# Designing a minibinder against a putative restriction endonuclease domain from Bacteroidota

The target is a putative restriction endonuclease domain-containing protein from Bacteroidota, possibly one domain of a longer chain: MEKGERKNKKVTEPDVEYGHYSYADYLTWQMEEMVELIKGKVFKKAAAAPSRIHQKISYELAYLLTDNLKNHHCEVYSAPFDVRLPQQSKADKDIFTVVQPDLCVICDREKLDNRGCIGAPDLVVEILSPGNNRLELQHKYELYQESGIKEYWIIHPDEQTLLVYTLVKGKYVPSQLMTSGMVFRSSAVEGVELDLEDFFAKIK

The binder is a 74-residue minibinder, which starts as: MKLNFDFEGLDVLEELIAQDIKAVLIRRYGGKVDNVDDFVRDFMAKYRDDFESEEQYQRIMNKLIRFFREELNQ

Modelled complex:
Amino acid sequence: MEKGERKNKKVTEPDVEYGHYSYADYLTWQMEEMVELIKGKVFKKAAAAPSRIHQKISYELAYLLTDNLKNHHCEVYSAPFDVRLPQQSKADKDIFTVVQPDLCVICDREKLDNRGCIGAPDLVVEILSPGNNRLELQHKYELYQESGIKEYWIIHPDEQTLLVYTLVKGKYVPSQLMTSGMVFRSSAVEGVELDLEDFFAKIK
Amino acid sequence: MKLNFDFEGLDVLEELIAQDIKAVLIRRYGGKVDNVDDFVRDFMAKYRDDFESEEQYQRIMNKLIRFFREELNQ
């Protein structure tokens, strides 16, 4: 009495020490916490809901970006939203990186399908939380740089700062650390502008 | 007050942590601290478990202490 259904249910969670999973494997998993794949390795996200402030930042920023881009062809998405970053082949078994950035902006609609994004967004935002693993943040920095993501925003909620990495000839170059009283204008996504005094005042 | 730090000589992980420490320095301490070493150690201690090993943690902490001493002239 061997049925494939029982075998499939026995292989429903990844081994975090195994480093060669693909998006095809990812699609088979049944687990409560969100996971990311980075070059075949599994990183589990905390099961707890984001803090109130993290959520507030996400919604206010998503609204602002969407409003900024209302006359542009770009689309704005917030987590959970799968971004697959293939190296060569787009086949599920050949994709070893799937991330869910807190927000992303995609101006090439050919990268969008019903499962999310396949290929590099133009802009990615990560909103720091107390439980962030700094080594994981390094992995994302390196991943986003090599994937060609044009701008990488890091928002520090507790300190109310914005740091922007801009891709210049394949390397990220940091902005100054920005706070209330400054205005940031994206060079990568036309129309995107953030008045930090106004923005952080809304987050209180 | 805007501090203009030169991150040359830091690898990616070190720079990312240094930027976090700089944010706290500017926003909570007005860009000045009496004891740079203690400031950096206190920050790093909150995130000890984020590092792969005690060796990595100590190496990065010591490097960032030297970095912040130099950038703050202390």
């Amino acid at each position: 009495m061997e049925k494939g259904e029982r075998k499939n249910k026995k292989v429903t969670e990844p081994d975090v020490e195994y480093g060669h999973y693909s998006y095809a494997d990812y699609l088979t998993w049944q687990m409560e916490e969100m996971v990311e794949l980075i070059k075949g390795k599994v990183f589990k996200k905390a099961a707890a809901a984001p803090s109130r402030i993290h959520q507030k930042i996400s919604y206010e920023l998503a609204y602002l970006l969407t409003d900024n881009l209302k006359n542009h062809h770009c689309e704005v998405y917030s987590a959970p939203f799968d971004v697959r970053l293939p190296q060569q082949s787009k086949a599920d078994k050949d994709i070893f990186t799937v991330v869910q950035p807190d927000l992303c902006v995609i101006c090439d609609r050919e990268k969008l399908d019903n499962r999310g994004c396949i290929g590099a967004p133009d802009l990615v935002v990560e909103i720091l939380s107390p439980g962030n693993n700094r080594l994981e943040l390094q992995h994302k920095y390196e991943l986003y740089q090599e994937s060609g993501i044009k701008e990488y925003w890091i928002i520090h909620p507790d300190e109310q700062t914005l740091l922007v990495y801009t891709l210049v000839k394949g390397k990220y170059v940091p902005s100054q650390l920005m706070t209330s009283g400054m205005v940031f204008r994206s060079s990568a996504v036309e129309g995107v502008e953030l008045d930090l005094e106004d923005f952080f005042a809304k987050i209180k | 007050m805007k501090l203009n730090f030169d991150f040359e000589g830091l690898d990616v992980l070190e720079e990312l942590i240094a930027q976090d420490i700089k944010a706290v320095l500017i926003r909570r301490y007005g860009g000045k601290v009496d004891n740079v070493d203690d400031f950096v150690r206190d920050f790093m201690a909150k995130y000890r478990d984020d590092f792969e090993s005690e060796e990595q943690y100590q190496r990065i902490m010591n490097k960032l202490i030297r970095f912040f001493r130099e950038e703050l002239n202390q």

The structures and the effects on binding described here are all computed: plausible estimates from a prediction model, with nothing measured at the bench.

## Q19Y + D20S + Y47F

Problem: The starting design is the first incumbent. Q19 and D20 sit side by side on helix 1, and Y47 is on helix 2. What happens when 19 gains an aromatic ring, 20 loses its charge and 47 loses its hydroxyl?

Solution: Predicted affinity falls sharply, and the incumbent stays. Q19 packs only against the target's L163, while Y19 also reaches P174 and L177 and hydrogen-bonds to the backbone of S175. D20, however, gives up a salt bridge with the target's R134, and S20 makes only slight contact there. Losing that charge pairing may outweigh the tyrosine's gains. Position 47 hardly meets R134 either way.

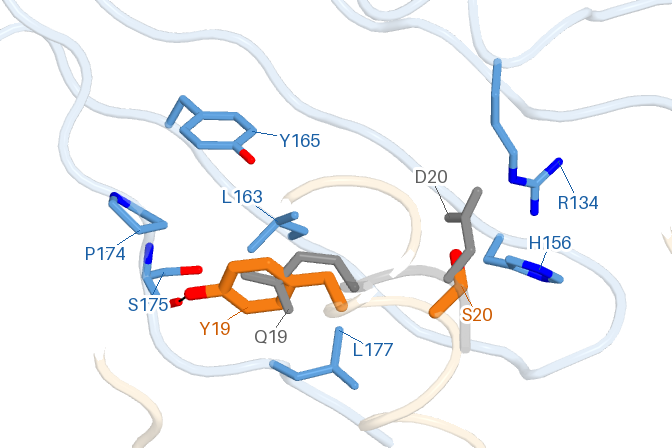
Q19Y and D20S near target residues R134, L163, P174 and L177, with the old side chains gray, the new ones orange and the target's residues blue. In every panel, a dashed line is a polar contact in that particular model; the description keeps to bonds found in a majority of the models.

## K2S + Q19Y + D20S

Problem: The same pair on helix 1 returns, now with K2S in the loop at the start of the chain. How does the pair fare when Y47 is left alone?

Solution: This variant comes out behind in the prediction, though by less than the last one, so the incumbent stays. Y19 makes the same broad contacts with L163, P174, L177 and S175, and the salt bridge from D20 to R134 is again missing. Position 2 has no lasting contact before or after. The lost charge pairing remains the likeliest reason, but the pair is never split here.

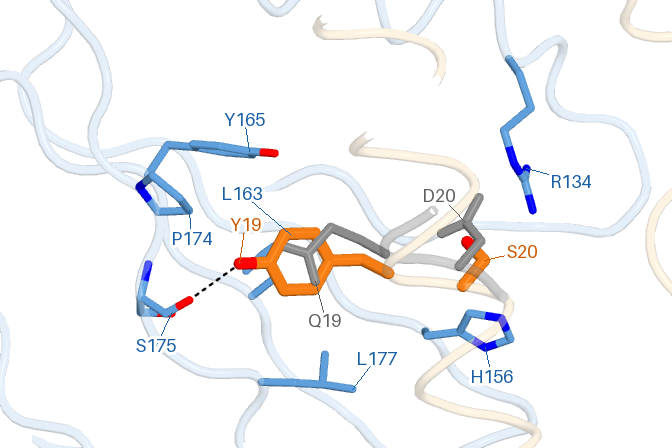
Q19Y and D20S beside target residues R134, H156, L163 and S175.

## E15Y + I17T + D50N

Problem: E15 and I17 are on helix 1, and D50 is on helix 2. Two acids become neutral, one of them aromatic, and a greasy side chain becomes polar. Does the interface need the originals?

Solution: The modelled interaction gets much weaker, and the incumbent stays. In it, E15 hydrogen-bonds to the target's Y165, D50 packs against N133, and I17 only grazes R134. The model finds no reliable placement for the variant, so there are no new contacts to compare. Removing two negative charges may contribute, but three mutations share the result.

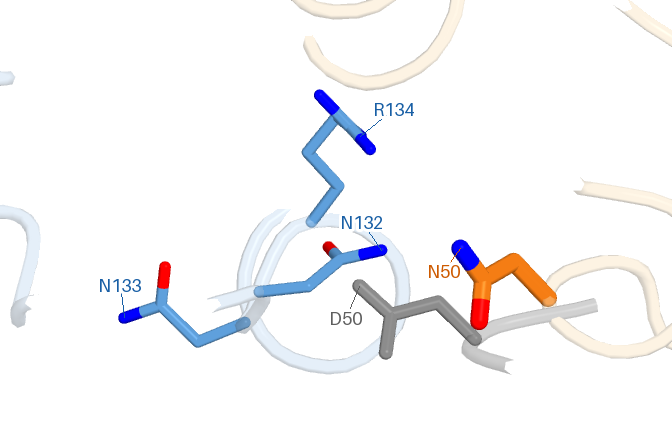
D50N near target residues N132, N133 and R134.

## L13A + R27G + R28N

Problem: L13 lies in the first half of helix 1, R27 and R28 towards its end. All three side chains shrink, and two positive charges disappear. How much do size and charge matter here?

Solution: Predicted affinity drops a long way, and the incumbent stays. There, L13 packs against R134, L135 and Q138, while R27 and R28 both engage the acidic E159, R28 through a salt bridge. The variant has no dependable predicted pose. Losing greasy surface at one end of the helix and positive charge at the other plausibly hurts, in proportions this trial can't reveal.

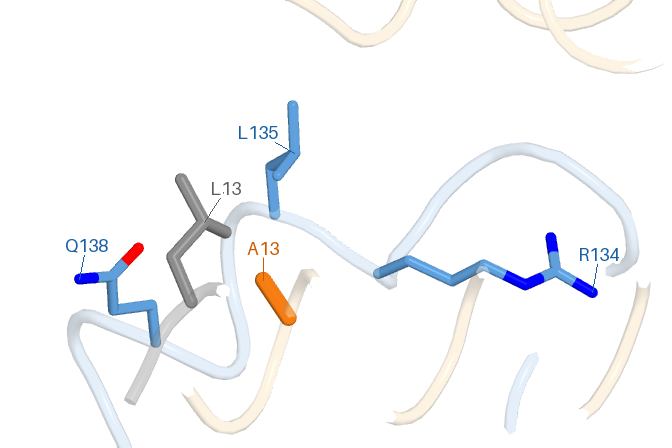
L13A near target residues R134, L135 and Q138.

## L13H + Q19W

Problem: Both positions are on helix 1. Histidine is more polar than leucine, and tryptophan is the largest aromatic side chain. What does this exchange do?

Solution: The variant falls far behind in the prediction, and the incumbent stays. H13 keeps R134 and Q138 but loses L135, a greasy neighbor that suits leucine better. W19 adds L177 to the existing contact with L163. Elsewhere, E15 loses its hydrogen bond to Y165, and D50 and R27 lose packing. The new aromatic contact doesn't make up for these losses, whichever mutation causes them.

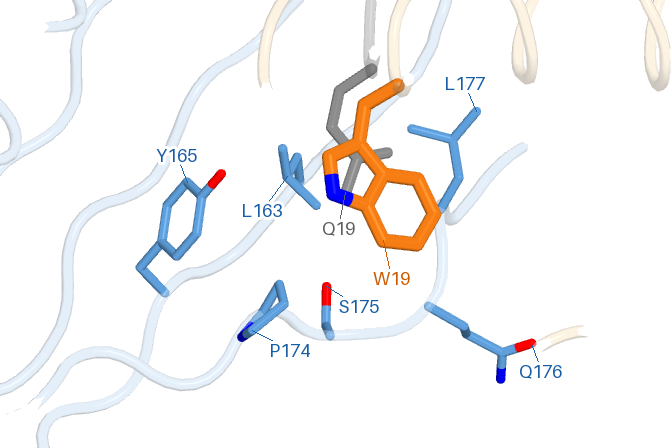
Q19W near target residues L163, P174 and L177.

## L16A + Q19Y + K22I

Problem: All three positions are on helix 1. Leucine is cut back to alanine, while 19 becomes aromatic and 22 greasy. Where does the balance fall?

Solution: Much weaker binding is predicted, and the incumbent stays. Its L16 is a hub, packing against L137, Q138, Y141 and Y165, whereas K22 scarcely meets L177. No trustworthy pose emerges for the variant. Trimming so well-buried a leucine is a reasonable suspect, though Q19Y and K22I came along with it.

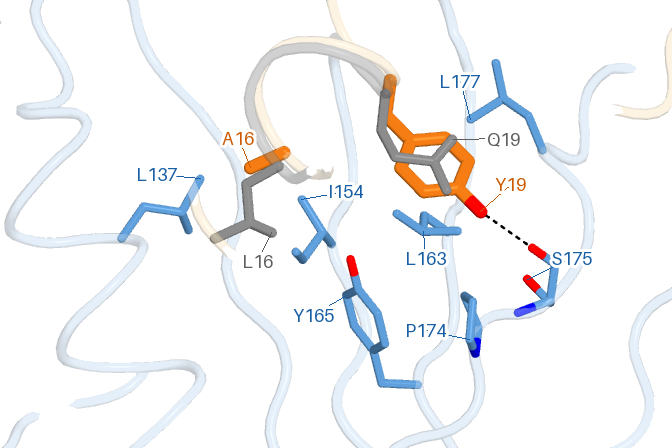
L16A and Q19Y near target residues L137, L163, Y165 and L177.

## I17T + D50N

Problem: These two mutations appeared earlier alongside E15Y. What do they do when E15 is kept?

Solution: Predicted affinity again falls steeply, and the incumbent stays. E15Y is therefore not needed for a large loss. The incumbent's D50 packs against N133, and I17 makes only glancing contact with R134. The model can't place the variant with confidence. The lost negative charge at 50 is one possible cause, but I17T is never tested apart from it.

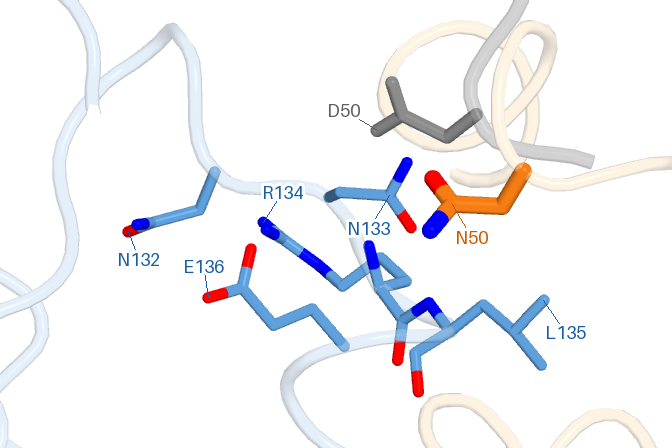
D50N near target residues N133 and R134, with the variant laid onto the earlier design's pose.

## V12P + R41E + Y47H

Problem: V12 is on helix 1, R41 and Y47 on helix 2. Proline replaces valine, a positive charge turns negative, and one ring replaces another. What follows?

Solution: The modelled interaction weakens greatly, and the incumbent stays. V12 packs against Q138 and Y141, R41 has no lasting target contact, and Y47 hardly meets R134. The variant's pose is unreliable. Proline fits poorly inside a helix, so V12P may disturb the very segment that carries most of the contacts.

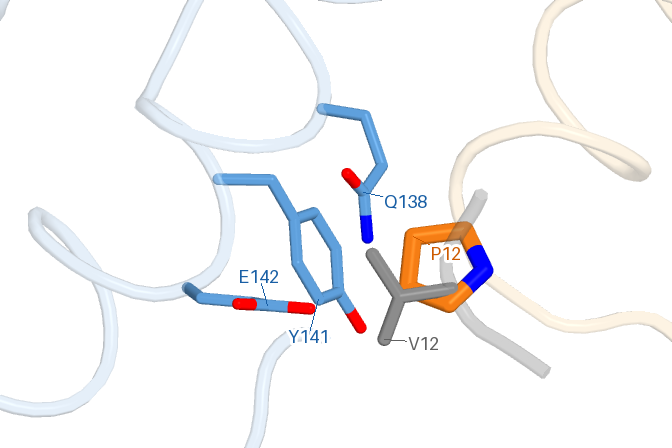
V12P near target residues Q138, Y141 and E142.

## E15Y + A23G + V24T

Problem: All three positions are on helix 1. An acid becomes aromatic, alanine loses its methyl group, and valine becomes a polar residue of similar size. Can the helix take these changes?

Solution: It is expected to bind much less tightly, and the incumbent stays. E15 supplies a hydrogen bond to Y165, while A23 and V24 pack against E159. No confident arrangement of the variant is predicted. Tyrosine lacks glutamate's charge, and glycine makes helices more flexible. Either could matter, and the trial doesn't separate them.

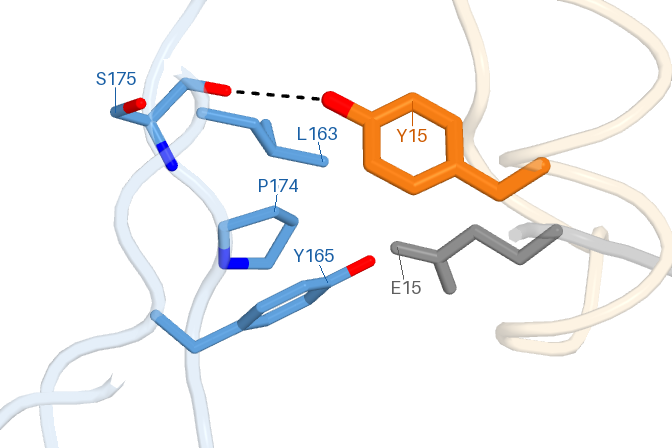
E15Y near target residues L163, Y165 and P174.

## E8S + D20S + K22L

Problem: E8 is in the loop before helix 1, with D20 and K22 on the helix itself. Three charged residues become two serines and a leucine. What does the interface make of that?

Solution: This variant comes out ahead in the prediction and becomes the new incumbent. D20's salt bridge with R134 gives way to a hydrogen bond from S20 to H156, and L22 packs against L177, which K22 hardly met. Greasy against greasy suits that spot. The gain comes despite lost contacts from R27 and R28 to E159 and T161. Position 8 meets nothing on the target.

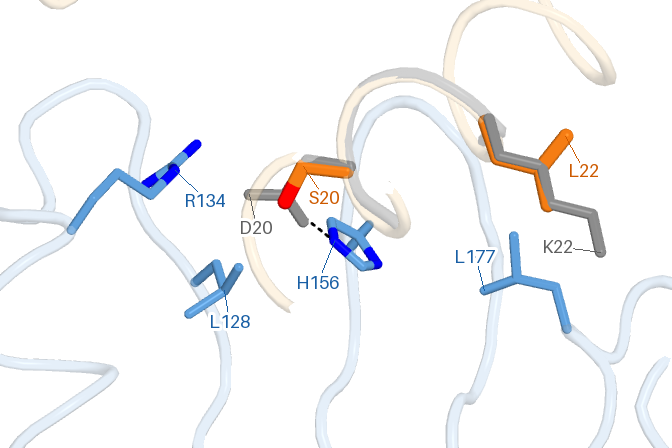
D20S and K22L near target residues R134, H156 and L177.

## Q19Y + R59S

Problem: Q19Y returns, this time on an incumbent that already carries S20 and L22. R59S, on helix 3, accompanies it. Does the new background change the result?

Solution: Predicted affinity rises, and this variant becomes the incumbent. Y19 extends the contact with L163 to P174 and L177, and hydrogen-bonds to the backbone of S175. Y47 also gains a hydrogen bond to R134, while V12 and I17 each lose a contact. A broad aromatic ring plausibly suits this greasy patch. R59 never met the target, so the contacts give it no evident role.

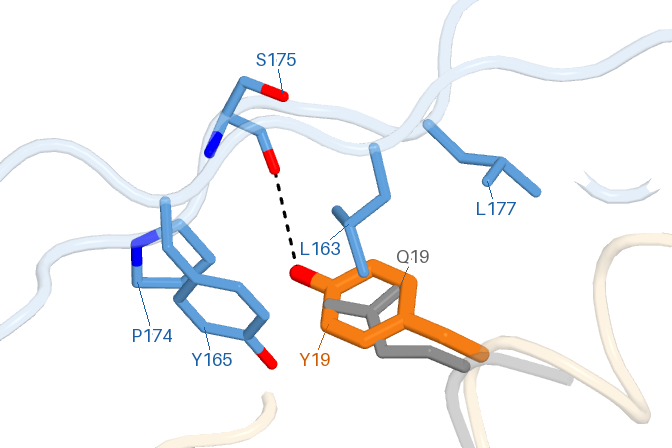
Q19Y near target residues L163, P174, S175 and L177.

## Y19Q + L22Q + Q58E

Problem: Y19Q restores the original residue on helix 1, L22Q puts a polar side chain nearby, and Q58E adds a negative charge on helix 3. How does the incumbent compare?

Solution: It stays, because the variant is predicted to bind far less well. Q19 keeps L163 but drops P174, L177 and the hydrogen bond to S175. Q22 still packs against L177, although a polar amide is a poorer partner for leucine. L13 also loses L135, and position 58 has no lasting contact.

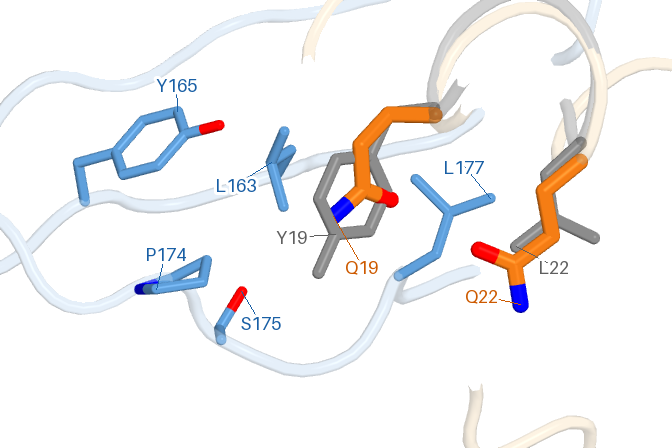
Y19Q and L22Q near target residues L163, P174 and L177.

## V12T + E15N + R27K

Problem: On helix 1, valine becomes polar threonine, glutamate becomes neutral asparagine, and arginine becomes lysine, which is also positive. Which properties count?

Solution: The variant lands far behind in the prediction, and the incumbent stays. There, V12 packs against Y141, E15 hydrogen-bonds to Y165, and R27 packs against E159. The model gives no firm pose for the replacements. Since R27K keeps its charge, the greasy surface lost at 12 or the acid lost at 15 seems the likelier trouble.

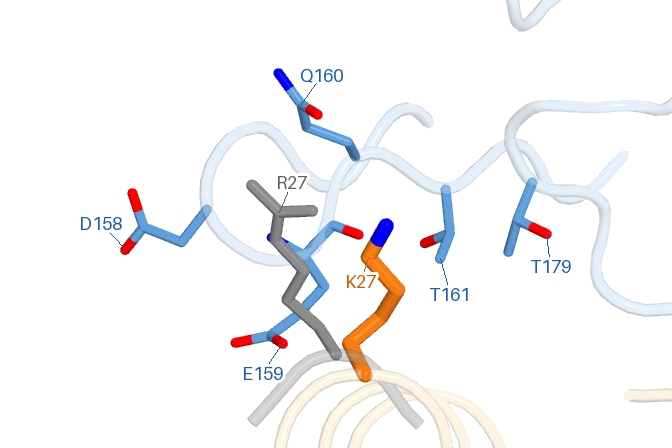
R27K near target residues D158, E159 and Q160.

## V12I + A18G + R27K

Problem: R27K is tried again, now with a slightly larger greasy residue at 12 and glycine in place of A18, all on helix 1. What does this company do?

Solution: The modelled interaction gets stronger, and this variant becomes the incumbent. I12 packs against Q138 as well as Y141, which fits its extra bulk. K27 still packs against E159, a sensible match of opposite charges. L16 loses Q138, and position 18 has no steady contact. The contacts point to V12I, but no variant isolates it.

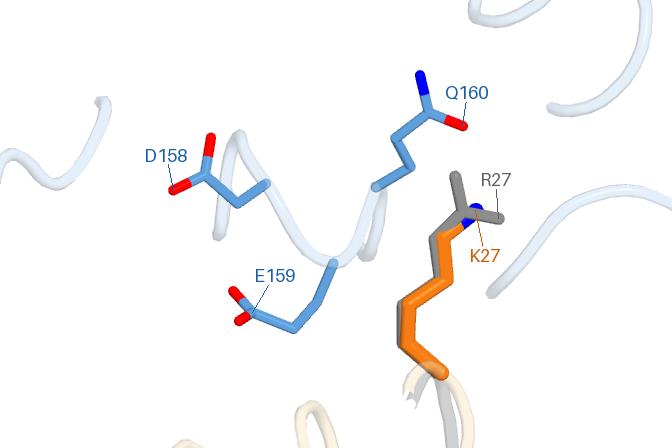
R27K near target residues D158, E159 and Q160.

## L13H + L22E + I26T

Problem: Three greasy residues on helix 1 become polar or charged. Does the helix depend on their character?

Solution: Predicted affinity falls heavily, and the incumbent stays. H13 gains a hydrogen bond to Q138 but loses L135, just as L13H did before. E22 still touches L177, though a charge is a poor match for leucine. I26 had only a marginal contact, and Y47 loses its hydrogen bond to R134. The added polarity seems to cost more than it returns.

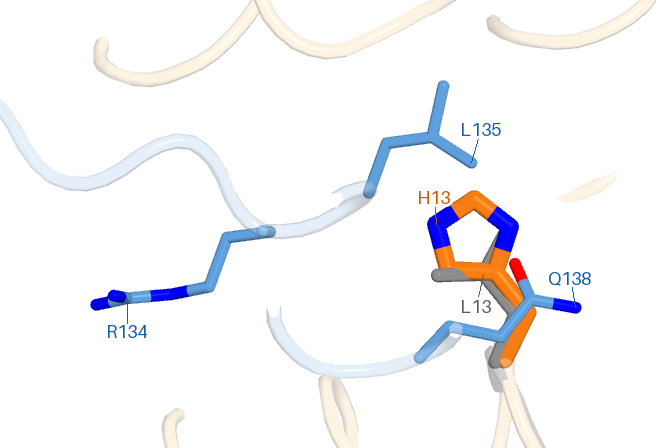
L13H near target residues R134, L135 and Q138.

## E15D + D50M + E52Y

Problem: E15D shortens an acid on helix 1, D50M swaps an acid for a greasy side chain on helix 2, and E52Y puts a ring in the following loop. What happens to the contacts?

Solution: A large loss of affinity is predicted, and the incumbent stays. Its E15 hydrogen-bonds to Y165, while D50 packs against N133 and hydrogen-bonds to the backbone of R134. E52 only brushes L135. The variant's pose can't be trusted. Methionine can't replace the hydrogen bond from D50's acid, which may be part of the reason.

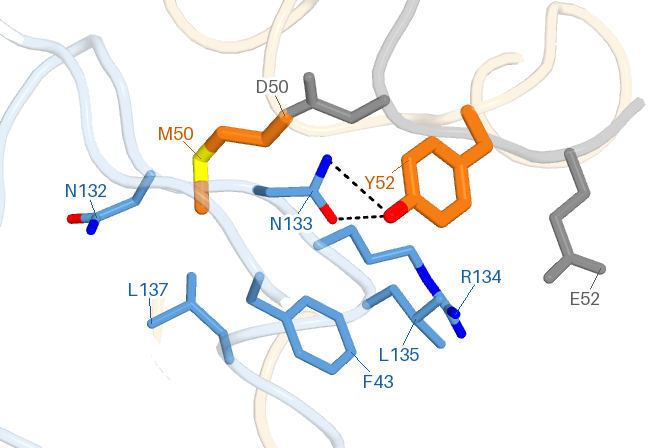
D50M and E52Y near target residues N133, R134 and L135.

## A23R + V24R + K27H

Problem: Late in helix 1, two small greasy residues become long, positive arginines, and lysine becomes histidine. Does extra positive charge help near this part of the target?

Solution: The variant comes out far behind, and the incumbent stays. A23 packs against H156, E159 and T161, and V24 and K27 pack against E159. No reliable pose is predicted for the variant. Positive charge should suit E159, so the arginines' bulk is a likelier problem than their charge.

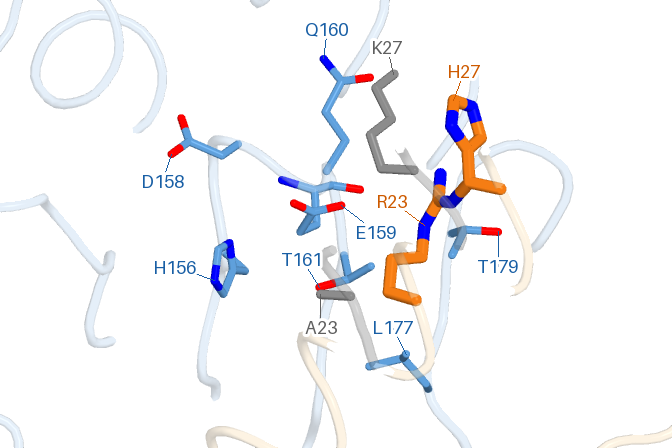
A23R and K27H near target residues H156, E159 and T161.

## The final design

The last incumbent is the variant that added V12I + A18G + R27K. It also carries E8S, D20S, K22L, Q19Y and R59S, and its predicted affinity is far above that of the starting design: MKLNFDFSGLDILEELIGYSILAVLIKRYGGKVDNVDDFVRDFMAKYRDDFESEEQYQSIMNKLIRFFREELNQ

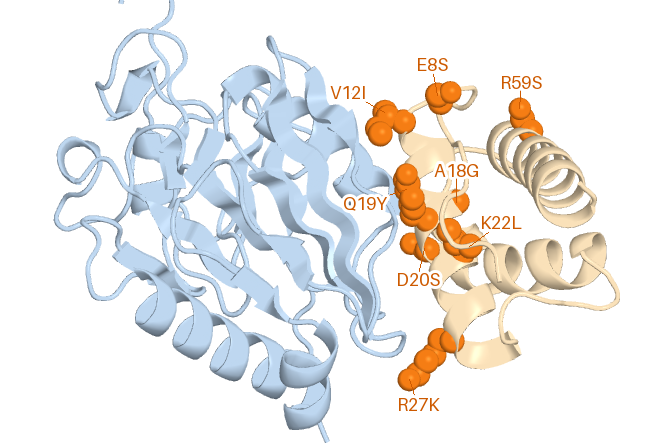
The whole final complex, with the target pale blue, the binder pale orange and the side chains that differ from the start shown as orange spheres.

## What this target wants from a binder

The predictions favor a helix with a greasy face. Positions 12, 13 and 16 meet L135, L137, Q138, Y141 and Y165, and want isoleucine or leucine. Every variant that makes one of them smaller, more polar or a proline falls far behind, always in company with other mutations.

Further along, Y19 covers L163, P174 and L177, and L22 packs against L177. Tyrosine at 19 loses early and wins later, so its value may depend on its neighbors. S20 has a similar history: it pays off once it hydrogen-bonds to H156.

Near E159, the predictions favor small residues at 23 and 24 and a positive one at 27, where lysine serves. The acids E15 and D50 are best kept, since every variant that changes either falls far behind, even when E15 becomes aspartate. Y47, which hydrogen-bonds to R134 in the final design, is also worth keeping, though its own share is never isolated.

What to avoid, then, is polarity on the greasy face, bulk at 23 and 24, and the loss of either acid.